# Substitutions in a nanobody against a GSKIP domain-containing protein

The target is a GSKIP domain-containing protein from Sistotremastrum.

Target sequence: MGDFYRDEMTRALSEQSYGISAYSISTSSRMDADAEVTILEGSKCTIHLNCNGYKLVAAAPAIPNTTTGVIYENMEELLQAVSPLFLKKRGELLVAKLNSRQRR

Starting nanobody, numbered sequentially along the chain: QVQLQESGGGLVQPGGSLRLSCIASGRISSSFLLGWFRQVPGKERTFVSGILPFFDETYYVNSVKGRFTISRDRAKNTVYLQMNSLKPEDTAVYYCAAINISKEKIYWGQGTQVTVSS

Computed backbone of the complex, before any changes:
């Protein structure tokens, strides 16, 4: 009831742990949650979740060629936009999945 | 919307070579995996080779490693599959594919037949 955004943020980030260095939930309320996420490139990102979706609020150090304030429908899309190495890891998992189907 | 057009299939003897080409048009982003699948009648399409657009990292199924080479020409929006030392078991319809990794959606070409027979 009061923990929906905290739980959703936790679920989304735990599912993406293969492609990030670390995360923690920094704040939450009935209406939103913030998390600190360290991407594989090294930047520490502040990500905000509310009823509109996921948003990059800040990054330290700043990520070149990244626009803050864009709203994403899910965590995967946000991470792919700010972390080329996340995209690389996700591609590796997809290829592994495709290869495993052939071993049957 | 993404459209893919394959070419380069044909009949070749065992030990021979073919080069497949695939021209991509439409909205291809850095989140797309480009690659090749193949299908024999009565079986599912299976992964052959892929290339990530951002890092150009290449992947191959074990049965083709050392024989097939995937590459791309970014200026022409074209991906290639060089197939060497072909074997009868490589006989299949080969499909070019563009895979939106984030949405797990696959766009397919129409396919090109490769037949390896003496």
């Amino acid at each position: 009831m009061g923990d929906f955004y905290r739980d959703e943020m936790t679920r989304a980030l735990s599912e993406q742990s293969y492609g990030i260095s670390a995360y923690s939930i920094s704040t939450s309320s009935r209406m939103d949650a913030d998390a600190e996420v360290t991407i594989l490139e090294g930047s520490k990102c502040t990500i905000h979740l509310n009823c509109n979706g996921y948003k990059l609020v800040a990054a330290a150090p700043a990520i070149p060629n990244t626009t803050t304030g864009v709203i994403y429908e899910n965590m995967e899309e946000l991470l792919q936009a700010v972390s080329p190495l996340f995209l690389k890891k996700r591609g590796e998992l997809l290829v592994a999945k495709l290869n495993s189907r052939q071993r049957r | 919307q993404v459209q893919l057009q394959e070419s380069g299939g044909g009949l070749v003897q065992p030990g021979g070579s073919l080069r497949l080409s695939c021209i991509a048009s439409g909205r291809i982003s850095s989140s797309f995996l480009l690659g090749w699948f193949r299908q024999v009648p009565g079986k599912e399409r299976t992964f052959v080779s892929g290339i990530l657009p951002f890092f150009d990292e290449t992947y191959y199924v074990n049965s083709v490693k050392g024989r097939f080479t995937i590459s791309r020409d970014r200026a022409k929006n074209t991906v290639y599959l060089q197939m060497n030392s072909l074997k009868p078991e490589d006989t299949a319809v080969y499909y070019c594919a563009a895979i939106n990794i984030s949405k797990e959606k696959i766009y397919w070409g129409q396919g090109t037949q490769v037949t390896v027979s003496s």

None of these binders has been made or assayed, and all structures and effects on binding are computed predictions.

## Tyrosine in place of Phe54

With tyrosine in place of Phe54 in the binder's CDR2, predicted affinity is essentially unchanged. The ring still lies against target Pro84 and now also reaches target Leu87, but the added contact brings no evident benefit. The starting design remains the template for further substitutions.

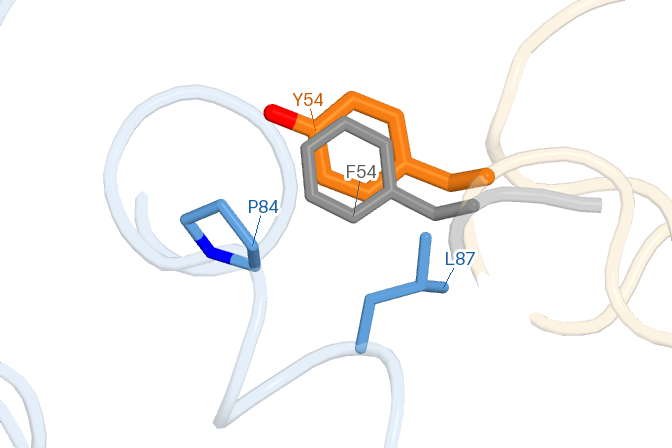
Tyrosine in place of Phe54 near target Pro84 and Leu87, with the old side chain gray, the new one orange and target residues blue. Here and below, any dashes link polar atoms that lie close in one sampled model; the text counts only contacts that most of the models share.

## Glutamine in place of Leu33

Glutamine in place of Leu33, in CDR1, ranks lower. The leucine only grazes target Gly91 and Val95, and the variant has no reliably modelled binding geometry. A polar amide may be ill suited to this nonpolar patch. The template keeps leucine.

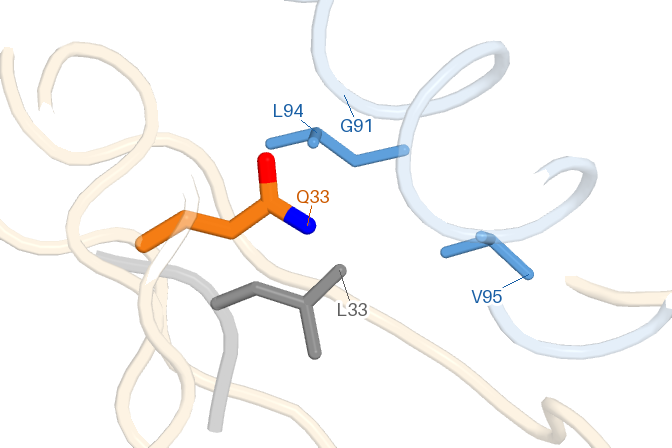
Glutamine in place of Leu33, with target Gly91, Leu94 and Val95.

## Tyrosine in place of Leu33 and valine in place of Tyr59

This variant, with tyrosine in place of Leu33 and valine in place of Tyr59 in CDR2, underperforms in silico. In the template, Tyr59 rests against target Glu92 and Val95, while Leu33 skims target Gly91 and Val95. The variant cannot be placed with confidence, so crowding at 33 and loss of the ring at 59 are both conjectures. Neither substitution is retained.

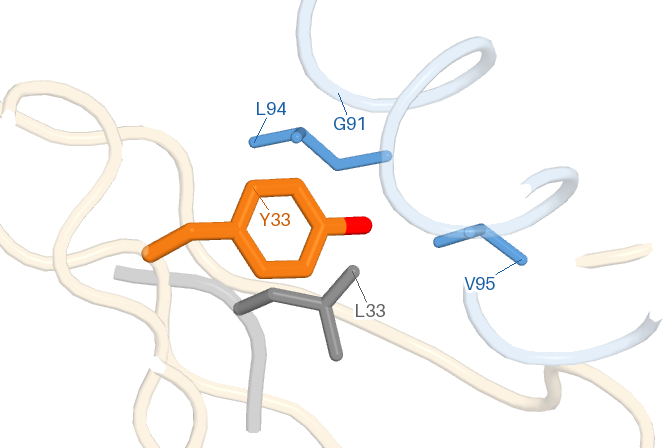
Tyrosine in place of Leu33, with target Gly91, Leu94 and Val95.

## Arginine in place of Ile99

Predicted affinity falls with arginine in place of Ile99 in CDR3. Isoleucine makes a hydrophobic contact with target Leu94, where a long, charged side chain is plausibly a poor match, although the new complex is too uncertain to show this. The template is unchanged.

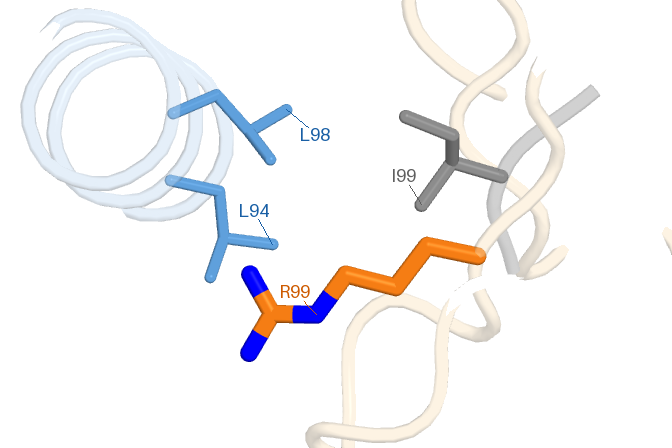
Arginine in place of Ile99, with target Leu94 and Leu98.

## Valine in place of Leu52

Valine in place of Leu52, in CDR2, has a negative predicted effect. Leucine lies against target Lys88, and no dependable arrangement emerges for valine. Its shorter, beta-branched side chain may fit this part of the target helix less well. Leucine stays.

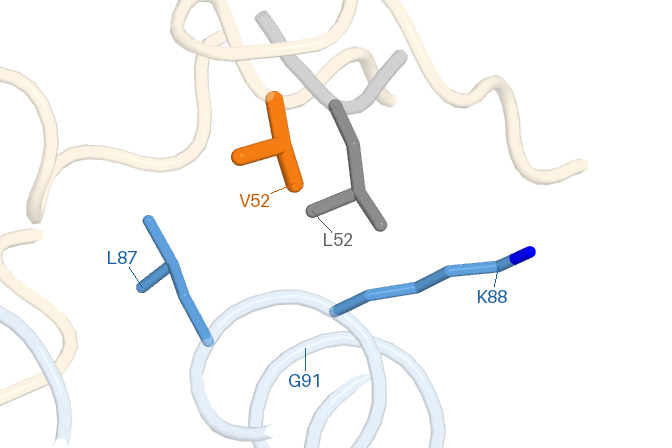
Valine in place of Leu52, with target Leu87, Lys88 and Gly91.

## Glycine in place of Ser31 and phenylalanine in place of Tyr59

Predicted affinity rises with glycine in place of Ser31 in CDR1 and phenylalanine in place of Tyr59. Local contacts hardly change: residue 31 still brushes target Leu87, and the ring at 59 still covers target Glu92 and Val95. Elsewhere, binder Glu57 settles against target Lys88 and Glu92, and binder Glu104 against target Leu94. This suggests a subtle reseating, which cannot be assigned to either substitution. The variant becomes the template.

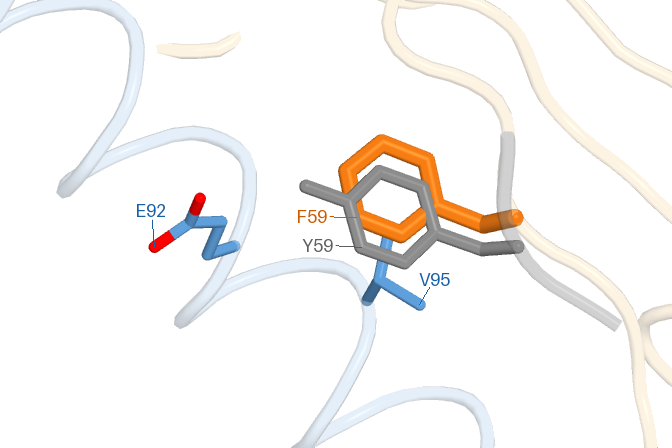
Phenylalanine in place of Tyr59, with target Glu92 and Val95.

## Phenylalanine in place of Glu57

With phenylalanine in place of Glu57 in CDR2, the variant ranks higher. The glutamate touches target Lys88 but also brings its negative charge close to target Glu92. Phenylalanine removes that pairing and lies against target Pro84 and Lys88, so relief of repulsion and added nonpolar contact probably both contribute.

Neighboring binder residues adjust: Leu52 moves from target Lys88 and Gly91 to Leu87, Phe59 gains target Gly91, and Ile99 loses target Leu94. Phe57 is carried forward.

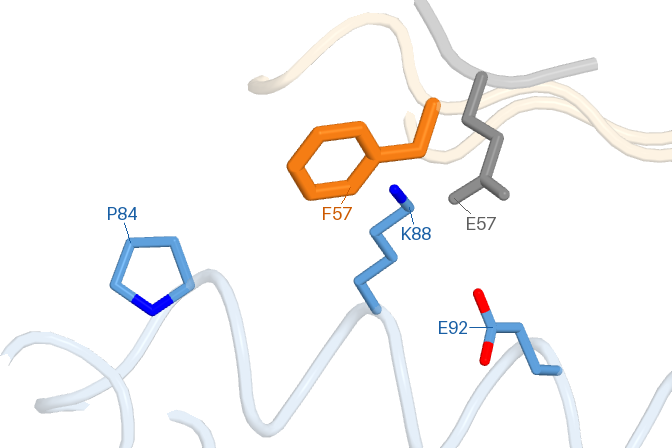
Phenylalanine in place of Glu57, with target Pro84, Lys88 and Glu92.

## Arginine in place of Asn100 and valine in place of Ile101

Two CDR3 substitutions, arginine in place of Asn100 and valine in place of Ile101, leave the ranking about level. Asparagine has no persistent target contact, whereas arginine forms a salt bridge with target Glu77. Valine keeps the backbone hydrogen bond and packing with target Arg90 but loses target Leu94. The changes could offset each other, or each could matter little. Neither is adopted.

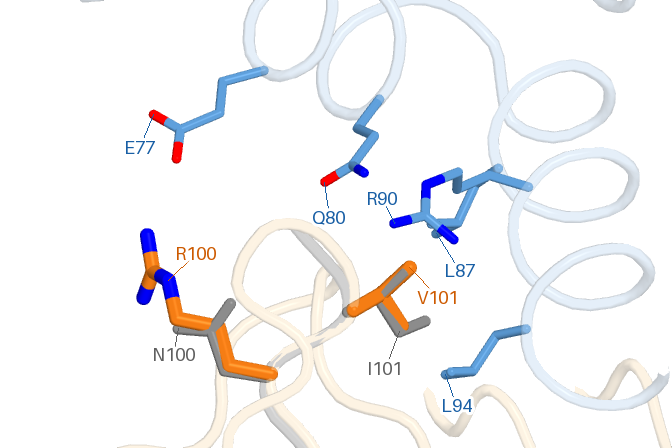
Arginine in place of Asn100 and valine in place of Ile101, with target Glu77, Arg90 and Leu94.

## Isoleucine in place of Ser30

The predicted effect of isoleucine in place of Ser30, in CDR1, is positive. Serine grazes target Leu87, and isoleucine lightly touches both Leu87 and Gln80. In CDR3, Ile99 regains target Leu94 and Ser102 meets target Glu76. With so little direct contact, the gain may come partly from how the larger, nonpolar residue positions the loops. This variant is the new template.

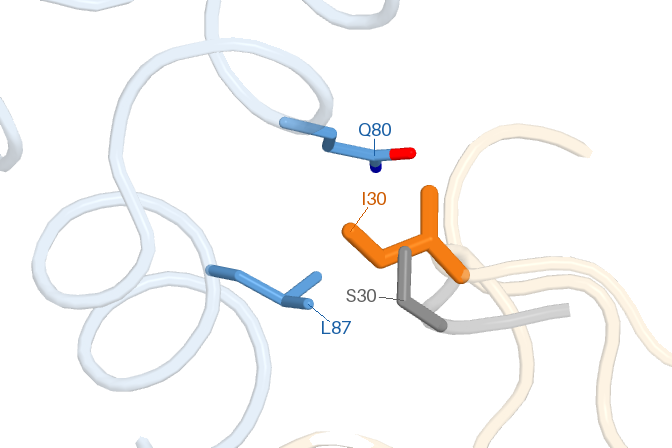
Isoleucine in place of Ser30, with target Gln80 and Leu87.

## Leucine in place of Phe55 and leucine in place of Ile101

Leucine in place of both Phe55 in CDR2 and Ile101 gives no clear change in predicted affinity. Leu55 covers target Pro84 and Leu87 as the ring does, suggesting that aromaticity is dispensable here. Leu101 preserves the backbone hydrogen bond and packing with target Arg90 and adds target Leu94, which binder Glu104 gives up. Binder Ile30 sits more firmly on target Leu87. The template stays as it is.

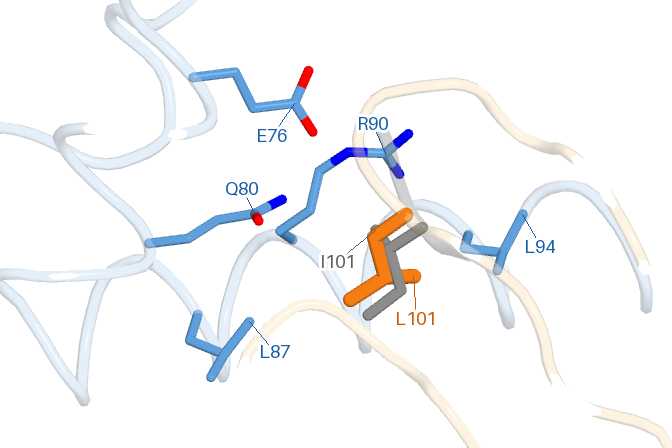
Leucine in place of Ile101, with target Leu87, Arg90 and Leu94.

## Isoleucine in place of Leu52 and aspartate in place of Ser102

Combining isoleucine in place of Leu52 with aspartate in place of Ser102, in CDR3, lowers predicted affinity. Residue 52 keeps its contact with target Leu87. Serine rests against target Glu76, whereas aspartate forms a salt bridge with target Arg90 and comes near the like charge of target Glu77.

Arg90 meanwhile loses its hydrogen bond to the binder's Ile101 backbone and its salt bridge with binder Glu104. The new ion pair may thus displace better interactions, although beta-branching at 52 could also carry a cost. The pair is discarded.

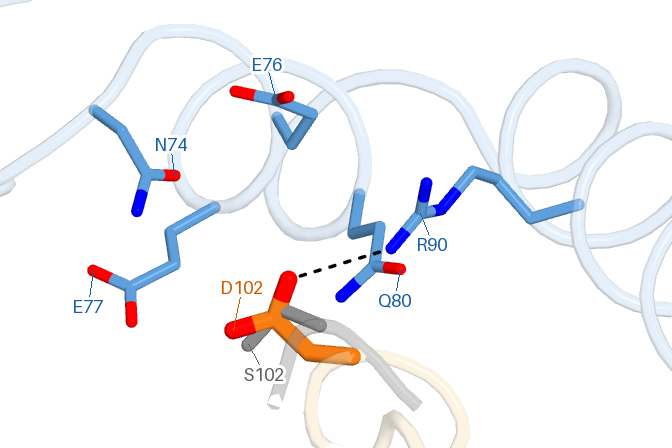
Aspartate in place of Ser102, with target Glu76, Glu77 and Arg90.

## Tyrosine in place of Phe59 and valine in place of Ile101

The predicted effect is neutral for tyrosine in place of Phe59 together with valine in place of Ile101. Tyrosine keeps the ring's contacts with target Gly91, Glu92 and Val95 and adds a hydrogen bond to the backbone of target Lys88. Valine maintains both kinds of contact with target Arg90 and here also reaches target Leu94. The main interactions survive, which fits the outcome, and the template is retained.

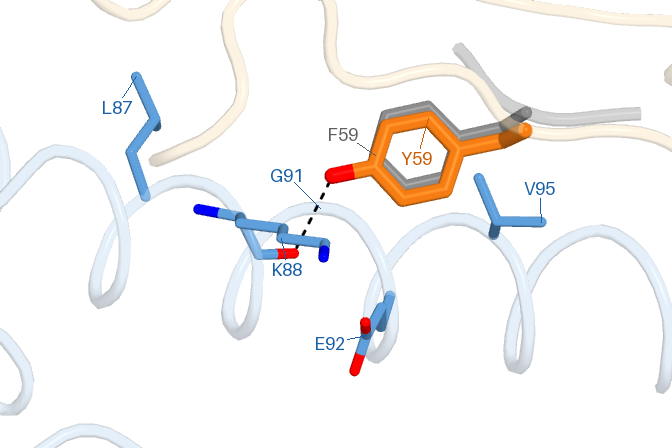
Tyrosine in place of Phe59, with target Lys88, Gly91, Glu92 and Val95.

## Tyrosine in place of Phe59

On its own, tyrosine in place of Phe59 ranks alongside the template. The ring contacts persist, and the hydrogen bond to the backbone of target Lys88 reappears, perhaps only repaying the cost of taking the hydroxyl out of water. Since either ring serves here, the earlier gain with Gly31 and Phe59 cannot simply be credited to removing the hydroxyl. Phe59 remains.

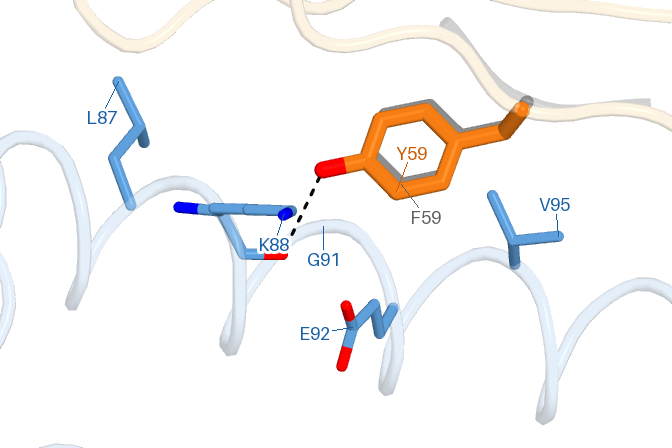
Tyrosine in place of Phe59, with target Leu87, Lys88, Gly91, Glu92 and Val95.

## Arginine in place of Asn100

Arginine in place of Asn100, now alone, leaves predicted affinity about the same. It again forms a salt bridge with target Glu77, where asparagine makes no lasting contact. Ion pairs involving flexible side chains often yield little when they compete with water, which may apply here. The substitution is not carried forward.

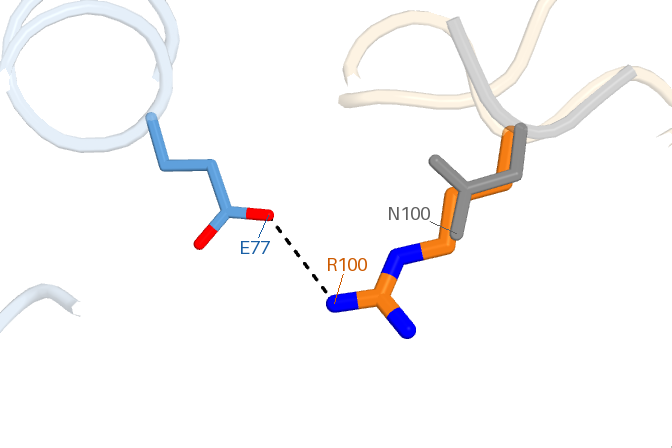
Arginine in place of Asn100, with target Glu77.

## Glutamine in place of Glu104

Glutamine in place of Glu104, in CDR3, underperforms the template in silico. Glutamate forms salt bridges with target Arg90 and Lys97 and lies against target Leu94. Glutamine offers only a hydrogen bond to Lys97, and binder Ser102 loses target Glu76. Because the two side chains are similar in size, the negative charge appears to be what matters. Glutamate is kept.

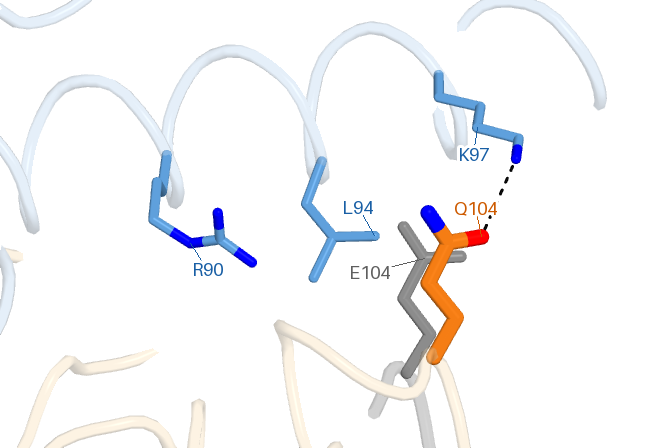
Glutamine in place of Glu104, with target Arg90, Leu94 and Lys97.

## Aspartate in place of Phe55 and arginine in place of Asn100

Predicted affinity falls sharply with aspartate in place of Phe55 and arginine in place of Asn100. Aspartate makes no sustained contact, giving up the ring's hold on target Pro84 and Leu87. Binder Leu52 shifts from target Leu87 to Lys88, and binder Phe54 moves onto target Pro84.

Arg100 pairs with target Glu77 as before. It is neutral alone in this template, which points to Asp55, probably because a carboxylate cannot provide hydrophobic cover. The variant is set aside.

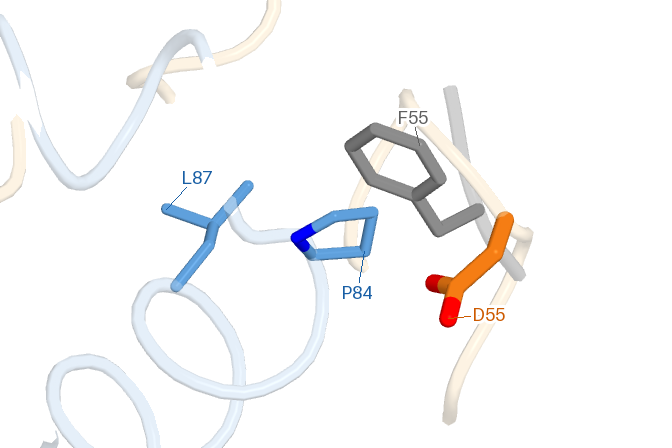
Aspartate in place of Phe55, with target Pro84 and Leu87.

## Threonine in place of Gly31 and phenylalanine in place of Leu52

A variant carrying threonine in place of Gly31 and phenylalanine in place of Leu52 ranks lower. Threonine sits against target Gln80, which glycine only skims, and Phe52 extends the contact with target Leu87 to Gly91.

In CDR3, Ile101 gains target Leu87, and Ser102 trades target Glu76 for a hydrogen bond to Gln80. Binder Glu104 loses its salt bridge with target Arg90 and its contact with Leu94. Added bulk at either position may shift CDR3 unfavorably. The template stands.

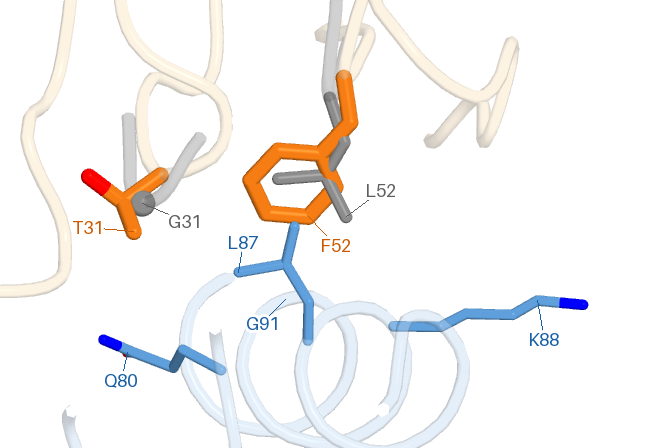
Threonine in place of Gly31 and phenylalanine in place of Leu52, with target Gln80, Leu87 and Gly91.

## Asparagine in place of Ile30

The predicted effect is negative for asparagine in place of Ile30. Both residues touch target Gln80 and Leu87 lightly, and asparagine also brushes target Ala81, so contacts alone explain little. Isoleucine outranks both serine and asparagine, which suggests a preference for a nonpolar side chain. Ile30 is retained.

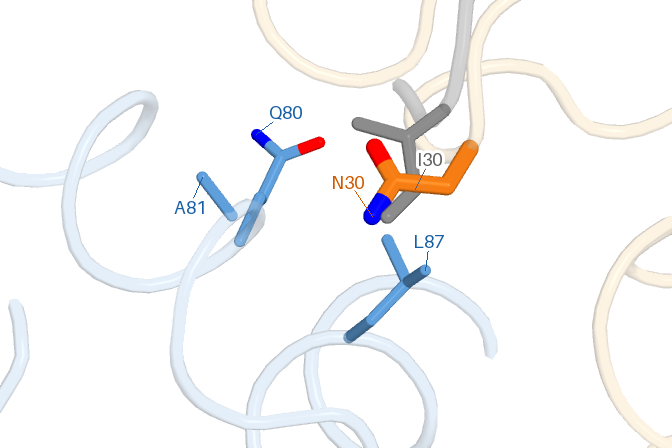
Asparagine in place of Ile30, with target Gln80, Ala81 and Leu87.

## The final design and what the target favors

The best design has isoleucine in place of Ser30, glycine in place of Ser31, and phenylalanine in place of both Glu57 and Tyr59. It ranks far higher than the start in silico, and its interface is predicted with moderate confidence.

Final sequence: QVQLQESGGGLVQPGGSLRLSCIASGRISIGFLLGWFRQVPGKERTFVSGILPFFDFTFYVNSVKGRFTISRDRAKNTVYLQMNSLKPEDTAVYYCAAINISKEKIYWGQGTQVTVSS

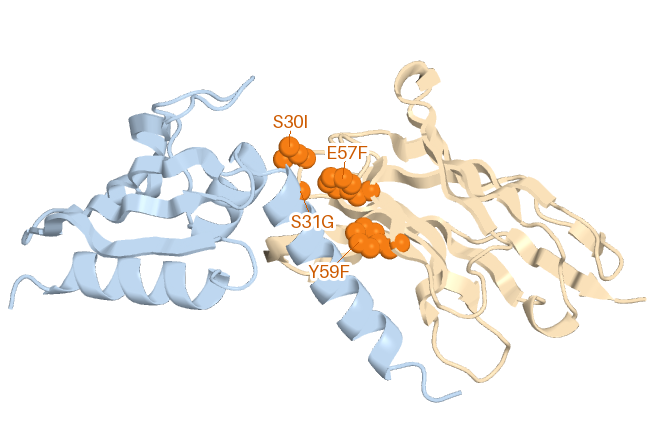
The final complex, with the target pale blue, the binder pale orange and side chains that differ from the start shown as orange spheres.

The predictions favor hydrophobic cover along the target's helical surface from Pro84 to Leu98. In the binder's CDR2, this means leucine at 52 against target Leu87, phenylalanine or leucine at 55 over target Pro84 and Leu87, phenylalanine at 57 against target Pro84 and Lys88, and either phenylalanine or tyrosine at 59 over target Gly91, Glu92 and Val95. Framework residues Phe37, Thr46 and Phe47, which are not varied, extend the interface to target Leu98 and Gln102. In CDR1, the favored combination is Ile30, Gly31 and Leu33, though glycine's contribution is not isolated.

In CDR3, the predictions favor isoleucine at 99 against target Leu94 and a negative charge at 104 between target Arg90 and Lys97. Position 101 bonds to target Arg90 through its backbone and accepts isoleucine, leucine or valine.

The predictions argue against charge at binder positions 55 and 99, an acid at 57 beside target Glu92, polar residues at 30 and 33, and valine at 52. Aspartate at 102 and extra bulk at 31 or 52 are also suspect, on evidence from paired substitutions only. An added salt bridge or hydrogen bond does not by itself raise predicted affinity, and variants that weaken the link between binder Glu104 and target Arg90 consistently rank lower.